# Shaping a minibinder against SenC

An arginine on a helix of the electron transporter SenC is the most distinctive residue of this site, touched by both helices of a 63-residue minibinder. All structures here are computed, and so is every verdict on whether a substitution strengthens, weakens or preserves binding; nothing is measured.

Target sequence: MLRKALLAGALLLAGCRSHTFAGTEFPGAPPAAEIVLTAHTGETFRLSDSKDKLTLLFFGYTNCPDICPATLGVATQMLERLGNDAGRVQFLFVTSDPERDTPAVLAQYVARFHPNVIGLTGTADALKAVEGAYGGMSEVEAHNNGDTSAAYEVGHTSRVYLIDARGVLRLAYLAGVSAGDLLADIQYLLSA

Starting binder: DELEEEFFKIFQEYREENKKIEEEYEKSGGDSPEARKKYLEQLKEADKKFEKELKEYFKKRRQ

Predicted structure:
């Protein structure tokens, strides 16, 4: 027993990480739904092209007065604290208002935050499909945990999703997560 | 617009505070446990301050 623990101890020390996520974990480690949209640069963005990056995903719009800029401010500060590792992380800001949020409007908006923030727009149908895919995953996760509280009906209207470098949907955050808590989760996942 | 500019003022102050914390840590060399502990505490306090200012800003938006 003890000698197996010593031989496996290097493996256990390497694989046994004591970390409590600030984000809520998705049971079953589902694959992230594909995203094919137009980036603020005018180029086509495909989530499947981001194989070596951790991806944060948020649905908002540029005319949002409070939660969207607050969320981007937190993400900006987390990215700045990552220093040299920031290149391994991207933040997708997917608009829900494509009529106002053209690539040029998104480009000016995300420039106020961080270069690793990517504004995404597209047709109304494409955007609705992406939102529905990620919203449906969150709803299934809540039901699987036996959460039947009536207080949940609107309390989770805005979330940040975390997709790991393997394309697995790992975590969801409520709006209001701190830069420090977000950073701690990301640093842990980057070290894995 | 007037409230939007209030957000960016709060955000700019937060970024400036974090920049000062980072600069102080870099000047310390960043290699002592005491310097790292102080740095992490300062970042946590900056985050708490930002969260508090955002809560006040959200209250104004709802009014």
């Amino acid at each position: 027993m003890l000698r197996k623990a010593l031989l496996a101890g290097a493996l256990l020390l390497a694989g046994c990480r004591s970390h409590t996520f600030a984000g809520t974990e998705f049971p079953g480690a589902p694959p992230a739904a594909e995203i094919v949209l137009t980036a603020h640069t005018g180029e086509t963005f495909r989530l499947s092209d981001s194989k070596d990056k951790l991806t944060l995903l948020f649905f908002g719009y540029t005319n949002c007065p409070d939660i969207c800029p607050a969320t981007l401010g937190v993400a900006t500060q987390m990215l700045e604290r990552l220093g040299n590792d920031a290149g391994r992380v991207q933040f997708l800001f997917v608009t829900s208002d494509p009529e106002r949020d053209t690539p040029a409007v998104l480009a000016q908006y995300v420039a106020r935050f961080h270069p690793n923030v990517i504004g995404l727009t597209g047709t109304a149908d494409a955007l609705k499909a992406v939102e529905g895919a990620y919203g449906g995953m969150s709803e299934v996760e809540a039901h699987n945990n036996g959460d039947t509280s009536a207080a949940y009906e609107v309390g989770h209207t805005s979330r940040v999703y975390l997709i790991d470098a393997r394309g697995v949907l790992r975590l969801a955050y409520l709006a209001g997560v701190s830069a420090g808590d977000l950073l701690a989760d990301i640093q842990y996942l980057l070290s894995a | 617009d007037e409230l939007e500019e209030e957000f960016f003022k709060i955000f700019q102050e937060y970024r400036e505070e974090n920049k000062k914390i980072e600069e102080e840590y870099e000047k310390s060399g960043g290699d002592s446990p005491e310097a790292r502990k102080k740095y992490l505490e300062q970042l946590k306090e900056a985050d708490k301050k930002f969260e508090k200012e955002l809560k006040e800003y959200f209250k104004k938006r709802r009014q």

That arginine, Arg81, initially meets binder Tyr14 and Asn18 from helix 1 and Leu43 and Asp47 from helix 2. Binder Phe7, Phe8 and Phe11 cover a patch that includes target Pro69, Gly73 and Phe113, while the end of helix 2 lies against the target loop carrying Pro65 and Asp66. Each step modifies the baseline, the best design so far.

## Helix 2 and the rim

Problem 1. What happens when helix 2 becomes more polar through Leu43Glu/Lys55Glu/Phe58Arg?

Solution. Predicted affinity rises, and this becomes the baseline. Binder Glu43 rests against target Arg81 as leucine did, adding salt bridges to it and to target Lys4. Binder Arg58 gives up the phenylalanine's contact with target Ala70 but stays beside Asp66, where a positive charge plausibly fits. Position 55 has no stable partner either way. No single substitution can be credited.

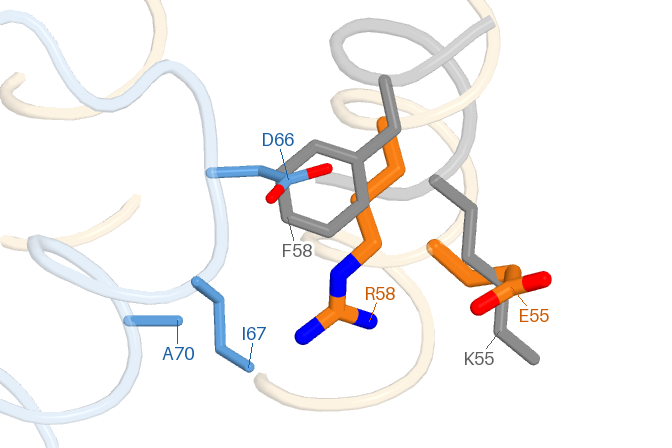
Phe58Arg and Lys55Glu with target Asp66, Ile67 and Ala70; old side chains are gray, new ones orange and target residues blue. Only one of the repeated predictions is pictured each time, with dashes for its possible hydrogen bonds; the discussion ignores those that don't recur across predictions.

Problem 2. How does a bulky aromatic fare late in helix 1, with Glu26Trp?

Solution. The modelled interaction gets much weaker, and Glu26 stays. The glutamate only grazes target Met1 and Leu2, yet the tryptophan variant cannot be placed reliably on the target. Such light contacts do not explain so large a loss.

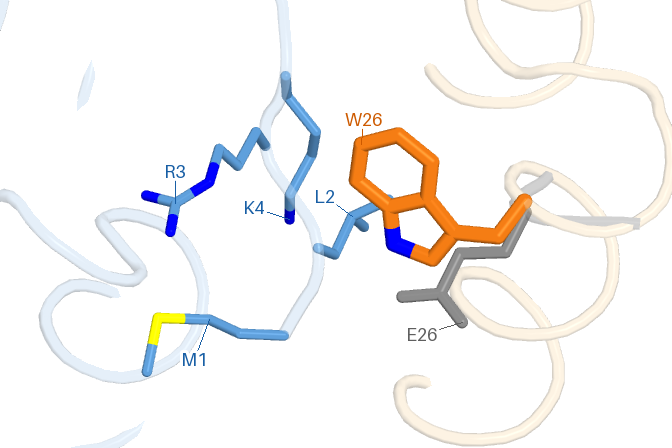
Glu26Trp, overlaid on the earlier pose, with target Met1, Leu2, Arg3 and Lys4.

Problem 3. What does Leu40Glu, another acid on helix 2, do?

Solution. It is expected to enhance affinity and is kept. The leucine brushes target Leu7, whereas the glutamate has no lasting contact. Elsewhere, binder Arg15 gains a hydrogen bond to the backbone of target Phe113, so the benefit may be indirect.

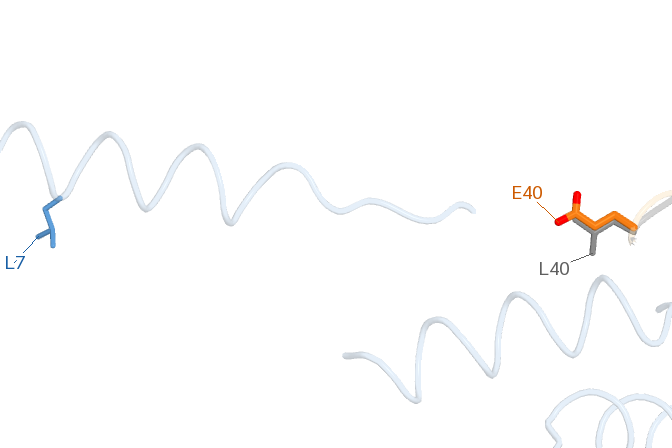
Leu40Glu with target Leu7.

## Around target Glu80 and Arg81

Problem 4. What follows from Tyr14Arg/Tyr57Arg/Arg58Gln, which redistributes positive charge over both helices?

Solution. Predicted affinity falls, so the baseline stands. Binder Arg14 keeps the tyrosine's packing against target Gln77 but brings a like charge near Arg81, and binder Asn18 loses its contacts with both. Binder Arg57 retains a hydrogen bond to the backbone of target Pro65 and forms a salt bridge with Asp66, which binder Gln58 still touches. Repulsion at position 14 may outweigh the new bridge, though the substitutions are not separated.

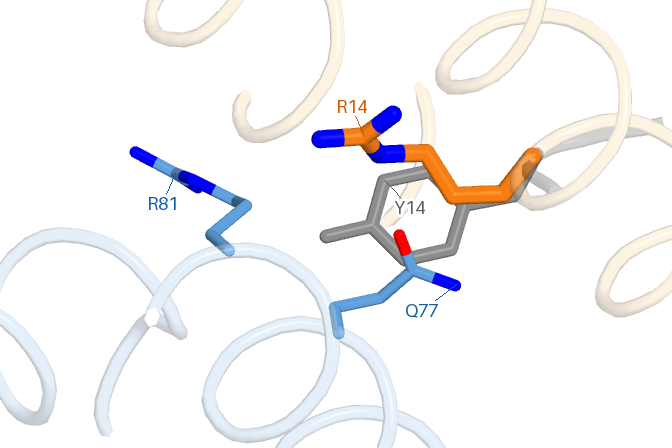
Tyr14Arg with target Gln77 and Arg81, the old binder overlaid on the new pose.

Problem 5. What is the effect of Arg15His, midway along helix 1?

Solution. It is expected to reduce affinity sharply and is dropped. Binder Arg15 forms a salt bridge with target Glu80 and a hydrogen bond to the backbone of Phe113. With histidine, no dependable binding arrangement emerges. Being shorter and mostly uncharged, it probably cannot serve both partners.

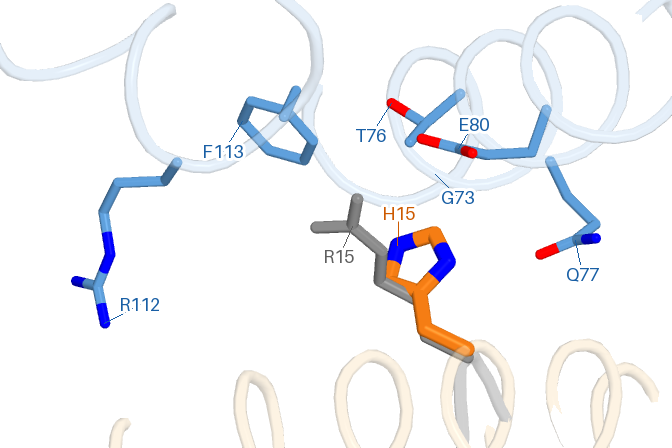
Arg15His, overlaid on the earlier pose, with target residues including Glu80 and Phe113.

Problem 6. How does the design respond to Asp47His, midway along helix 2?

Solution. Predicted affinity falls steeply, and Asp47 is retained. This binder aspartate pairs with target Arg81 and accepts a hydrogen bond from the backbone of Gly180. The variant's placement is uncertain, but a compact carboxylate seems suited to both jobs in a way that a larger, usually neutral ring is not.

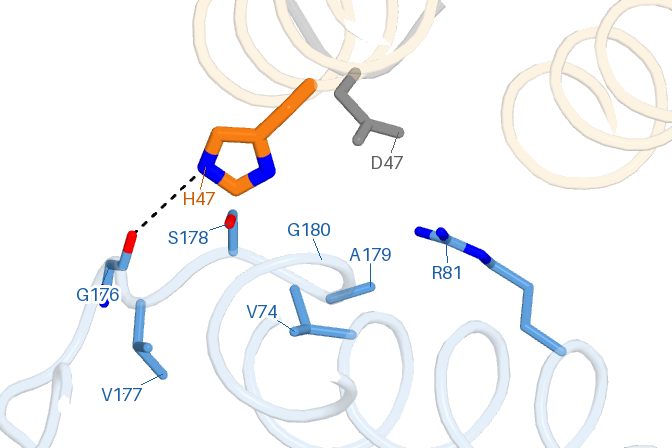
Asp47His with target residues including Arg81, Ser178 and Gly180.

Problem 7. What comes of Phe11Thr/Tyr14Glu/Leu54Met, which alters two aromatics on helix 1 and a leucine on helix 2?

Solution. The modelled interaction gets far weaker, and none is adopted. In the baseline, binder Phe11 covers target Gly73, Thr76 and Phe113, binder Tyr14 leans on Gln77, and binder Leu54 just reaches Ala70. The variant yields no trustworthy complex. Losing the Phe11 ring is a plausible cause, but this step does not isolate it.

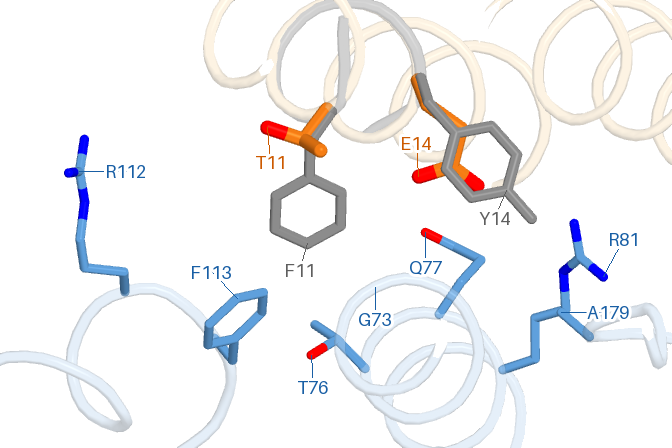
Phe11Thr and Tyr14Glu, overlaid on the earlier pose, with target residues including Gly73, Gln77, Arg81 and Phe113.

## The start of helix 1 and the middle of helix 2

Problem 8. Glu4Gln exchanges an acid for an amide near the binder's N-terminus. Which way does the prediction go?

Solution. The modelled interaction gets stronger, and Gln4 joins the baseline. The glutamate only skims target Arg112, while glutamine hydrogen-bonds to the backbone of target Thr62 and Cys64. An amide can donate hydrogen bonds as well as accept them, which may suit this loop.

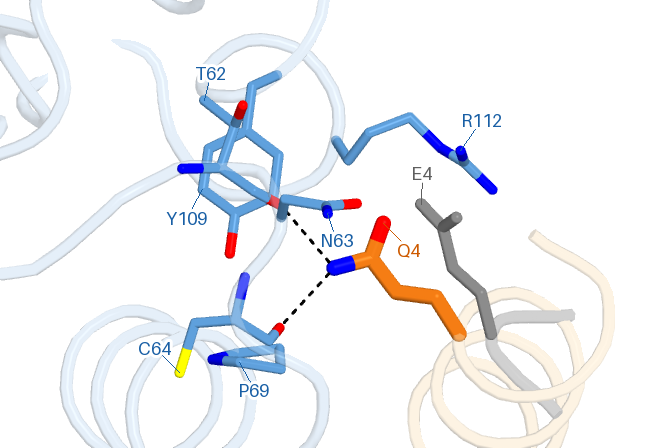
Glu4Gln with target residues including Thr62, Cys64 and Arg112.

Problem 9. What if Glu43Leu alone restores the original residue on helix 2?

Solution. Predicted affinity is essentially unchanged, and the baseline keeps Glu43. Leucine forfeits the salt bridge with target Arg81 but still lies against it, and binder Tyr14 gains a hydrogen bond to that arginine. The bridge therefore seems dispensable, or is offset by the new bond.

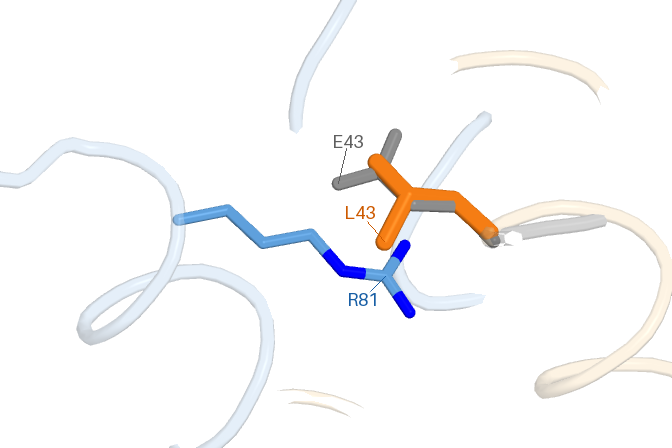
Glu43Leu with target Arg81.

Problem 10. What does adding a hydroxyl on helix 2, through Phe50Tyr, do?

Solution. It is expected to reduce affinity greatly and is set aside. Binder Phe50 has only a glancing contact with target Val74, and tyrosine finds no regular partner. Binder Asp47 loses its hydrogen bond to target Gly180, and binder Tyr57 its packing against Asp66. The hydroxyl may disturb how helix 2 sits.

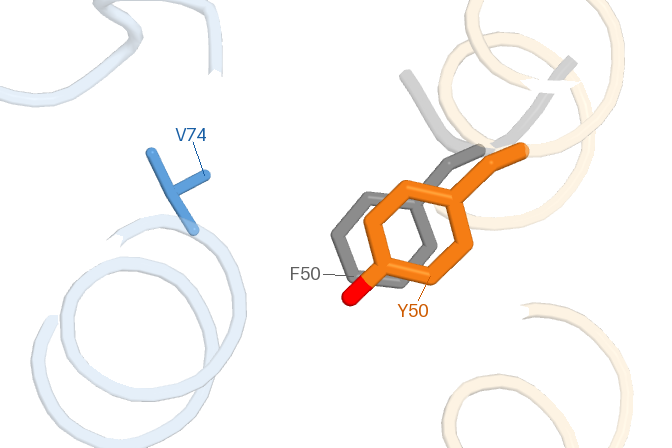
Phe50Tyr with target Val74.

Problem 11. How does Leu3Trp, a larger side chain early in helix 1, fare?

Solution. Predicted affinity rises, and Trp3 is carried forward. Neither residue touches the target consistently. Binder Arg61 gains a salt bridge with target Asp66, while binder Gln4 loses its hydrogen bond to Cys64. A small repositioning is possible, but no direct contact explains the gain.

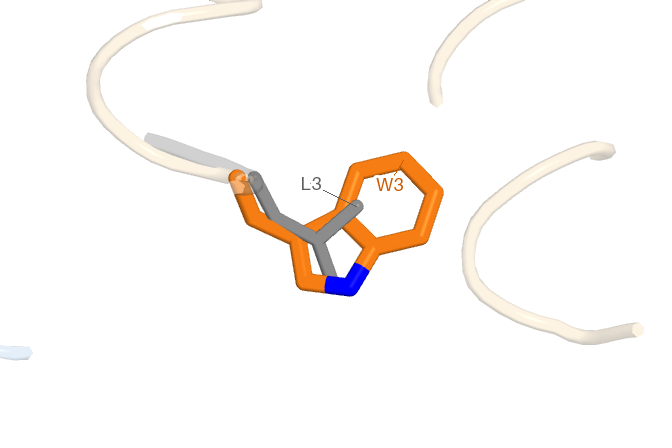
Leu3Trp, with no target residue close enough to be drawn.

## The Asp66 loop, the Phe113 patch and their neighbours

Problem 12. What results from Asp1Asn/Glu43Leu/Tyr57Ala, at the binder's N-terminus and along helix 2?

Solution. The modelled interaction gets weaker, leaving the baseline as it is. Position 1 stays in faint contact with target Asn63, and Leu43 repeats the exchange seen in step 9. Alanine loses binder Tyr57's hydrogen bond to the backbone of target Pro65 and its packing against Asp66, and binder Arg61 comes away from Pro65. Since Glu43Leu alone is about neutral, Tyr57Ala is the likeliest cause.

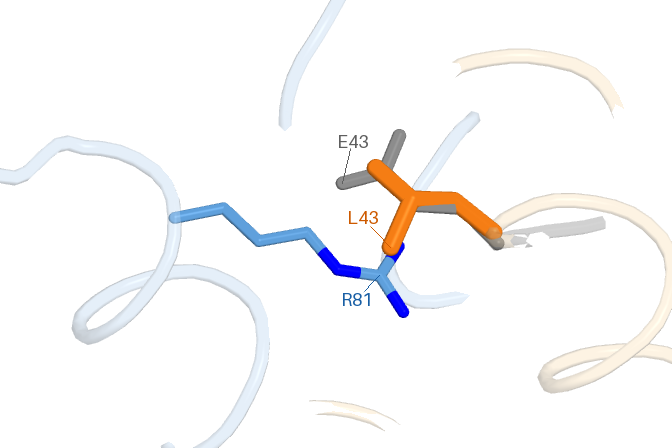
Glu43Leu beside target Arg81.

Problem 13. What happens with Phe7Leu/Tyr14Gln/Arg15Met, all on helix 1?

Solution. Predicted affinity falls a long way, and the set is discarded. In the baseline, binder Phe7 nestles against target Pro69, Ala70 and Phe113, and binder Tyr14 against Gln77. The variant has no convincing docked position. Methionine cannot reproduce binder Arg15's salt bridge with target Glu80, echoing step 5, and leucine offers less surface than phenylalanine, but their shares of the loss are unknown.

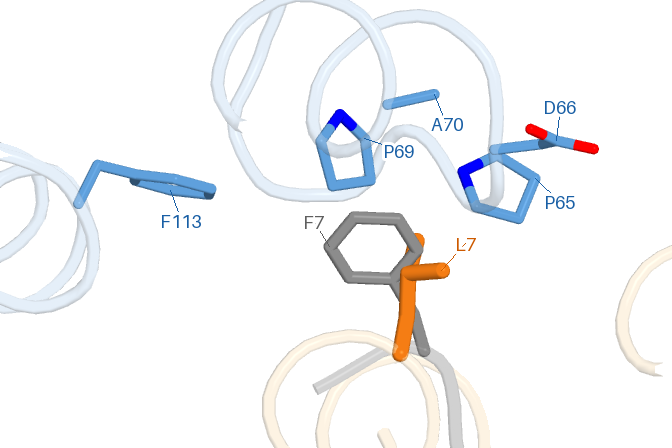
Phe7Leu with target Pro65, Asp66, Pro69, Ala70 and Phe113.

Problem 14. What about Tyr14Ala/Pro33Glu/Glu43Leu, which shortens a side chain on helix 1 and changes two on helix 2?

Solution. The combination is expected to enhance affinity and becomes the baseline. Binder Ala14 scarcely reaches target Gln77, and binder Asn18 stops packing there. Leu43 keeps contact with target Arg81 without the salt bridge, position 33 remains off the interface, and binder Asp47 gains packing against target Ser178. The tyrosine is evidently unnecessary in this setting. The binder may settle better around Asp47, though no one substitution can claim the gain.

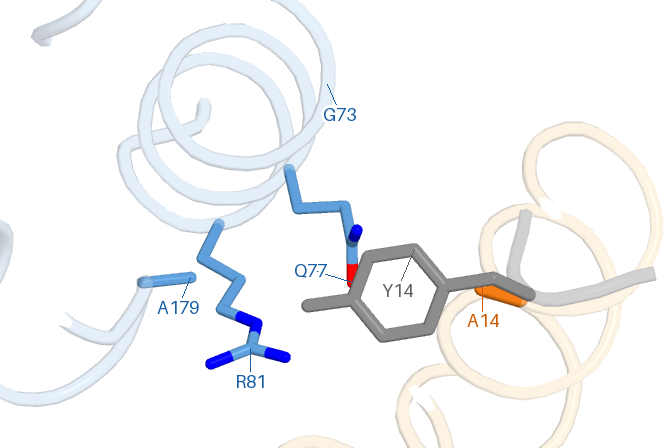
Tyr14Ala with target Gly73, Gln77, Arg81 and Ala179.

Problem 15. What does Phe11Gln, an amide in place of a ring on helix 1, do?

Solution. The modelled interaction gets much weaker, so Phe11 stays. Glutamine still touches target Phe113 and hydrogen-bonds to the backbone of Arg112, but no longer covers Gly73 and Thr76. Binder Arg61 also loses its salt bridge with target Asp66. New packing, of binder Trp3 against target Cys64 and Pro65 and of binder Phe50 against Gly73, does not compensate. Together with step 7, this suggests that the surface over the glycine needs a broad nonpolar side chain.

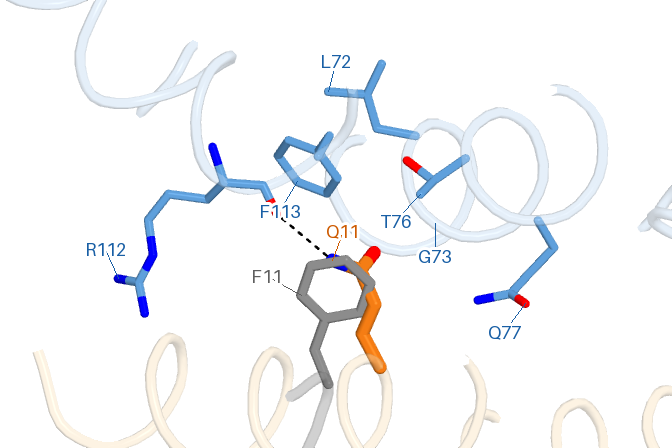
Phe11Gln with target residues including Gly73, Thr76, Arg112 and Phe113.

## The whole interface

The best design comes from step 14, with predicted affinity far above that of the start and a confidently modelled interface. It carries Leu3Trp/Glu4Gln/Tyr14Ala/Pro33Glu/Leu40Glu/Lys55Glu/Phe58Arg, with position 43 back to leucine.

Final binder: DEWQEEFFKIFQEAREENKKIEEEYEKSGGDSEEARKKYEEQLKEADKKFEKELEEYRKKRRQ

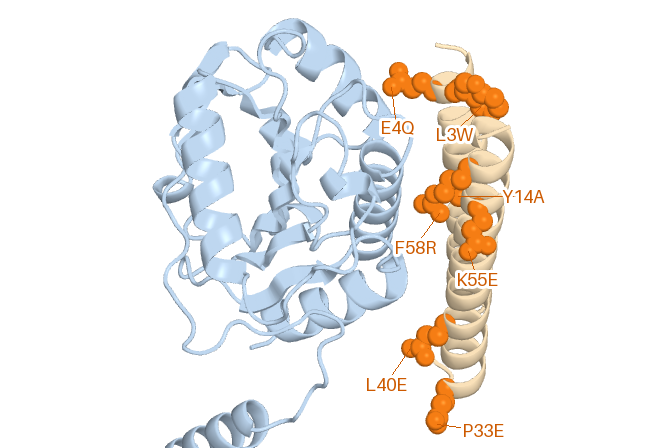
The final complex, with the target pale blue, the binder pale orange and side chains that differ from the start as orange spheres.

The predictions favor an aromatic centre flanked by polar anchors. Binder Phe7, Phe8 and Phe11 surround target Phe113, with the clearest evidence for the ring at position 11. Arginine at binder position 15 serves target Glu80 and the Phe113 backbone, while aspartate at 47 serves target Arg81 and the Gly180 backbone. Binder Asn18 adds hydrogen bonds to target Gln77 and Arg81.

Along the target loop, the models favor glutamine at binder position 4 and probably tyrosine at 57 for backbone hydrogen bonds, with binder Arg58 and Arg61 pairing with target Asp66. Binder position 43 accepts leucine or glutamate, and 14 can be small. Trp3 and Glu40 are favored without an evident direct contact.

The predictions argue against polar replacements at binder position 11, histidine at 15 or 47, and probably positive charge beside target Arg81. They also strongly disfavor tryptophan at 26 and tyrosine at 50, so a residue that hardly meets the target is not necessarily free to change.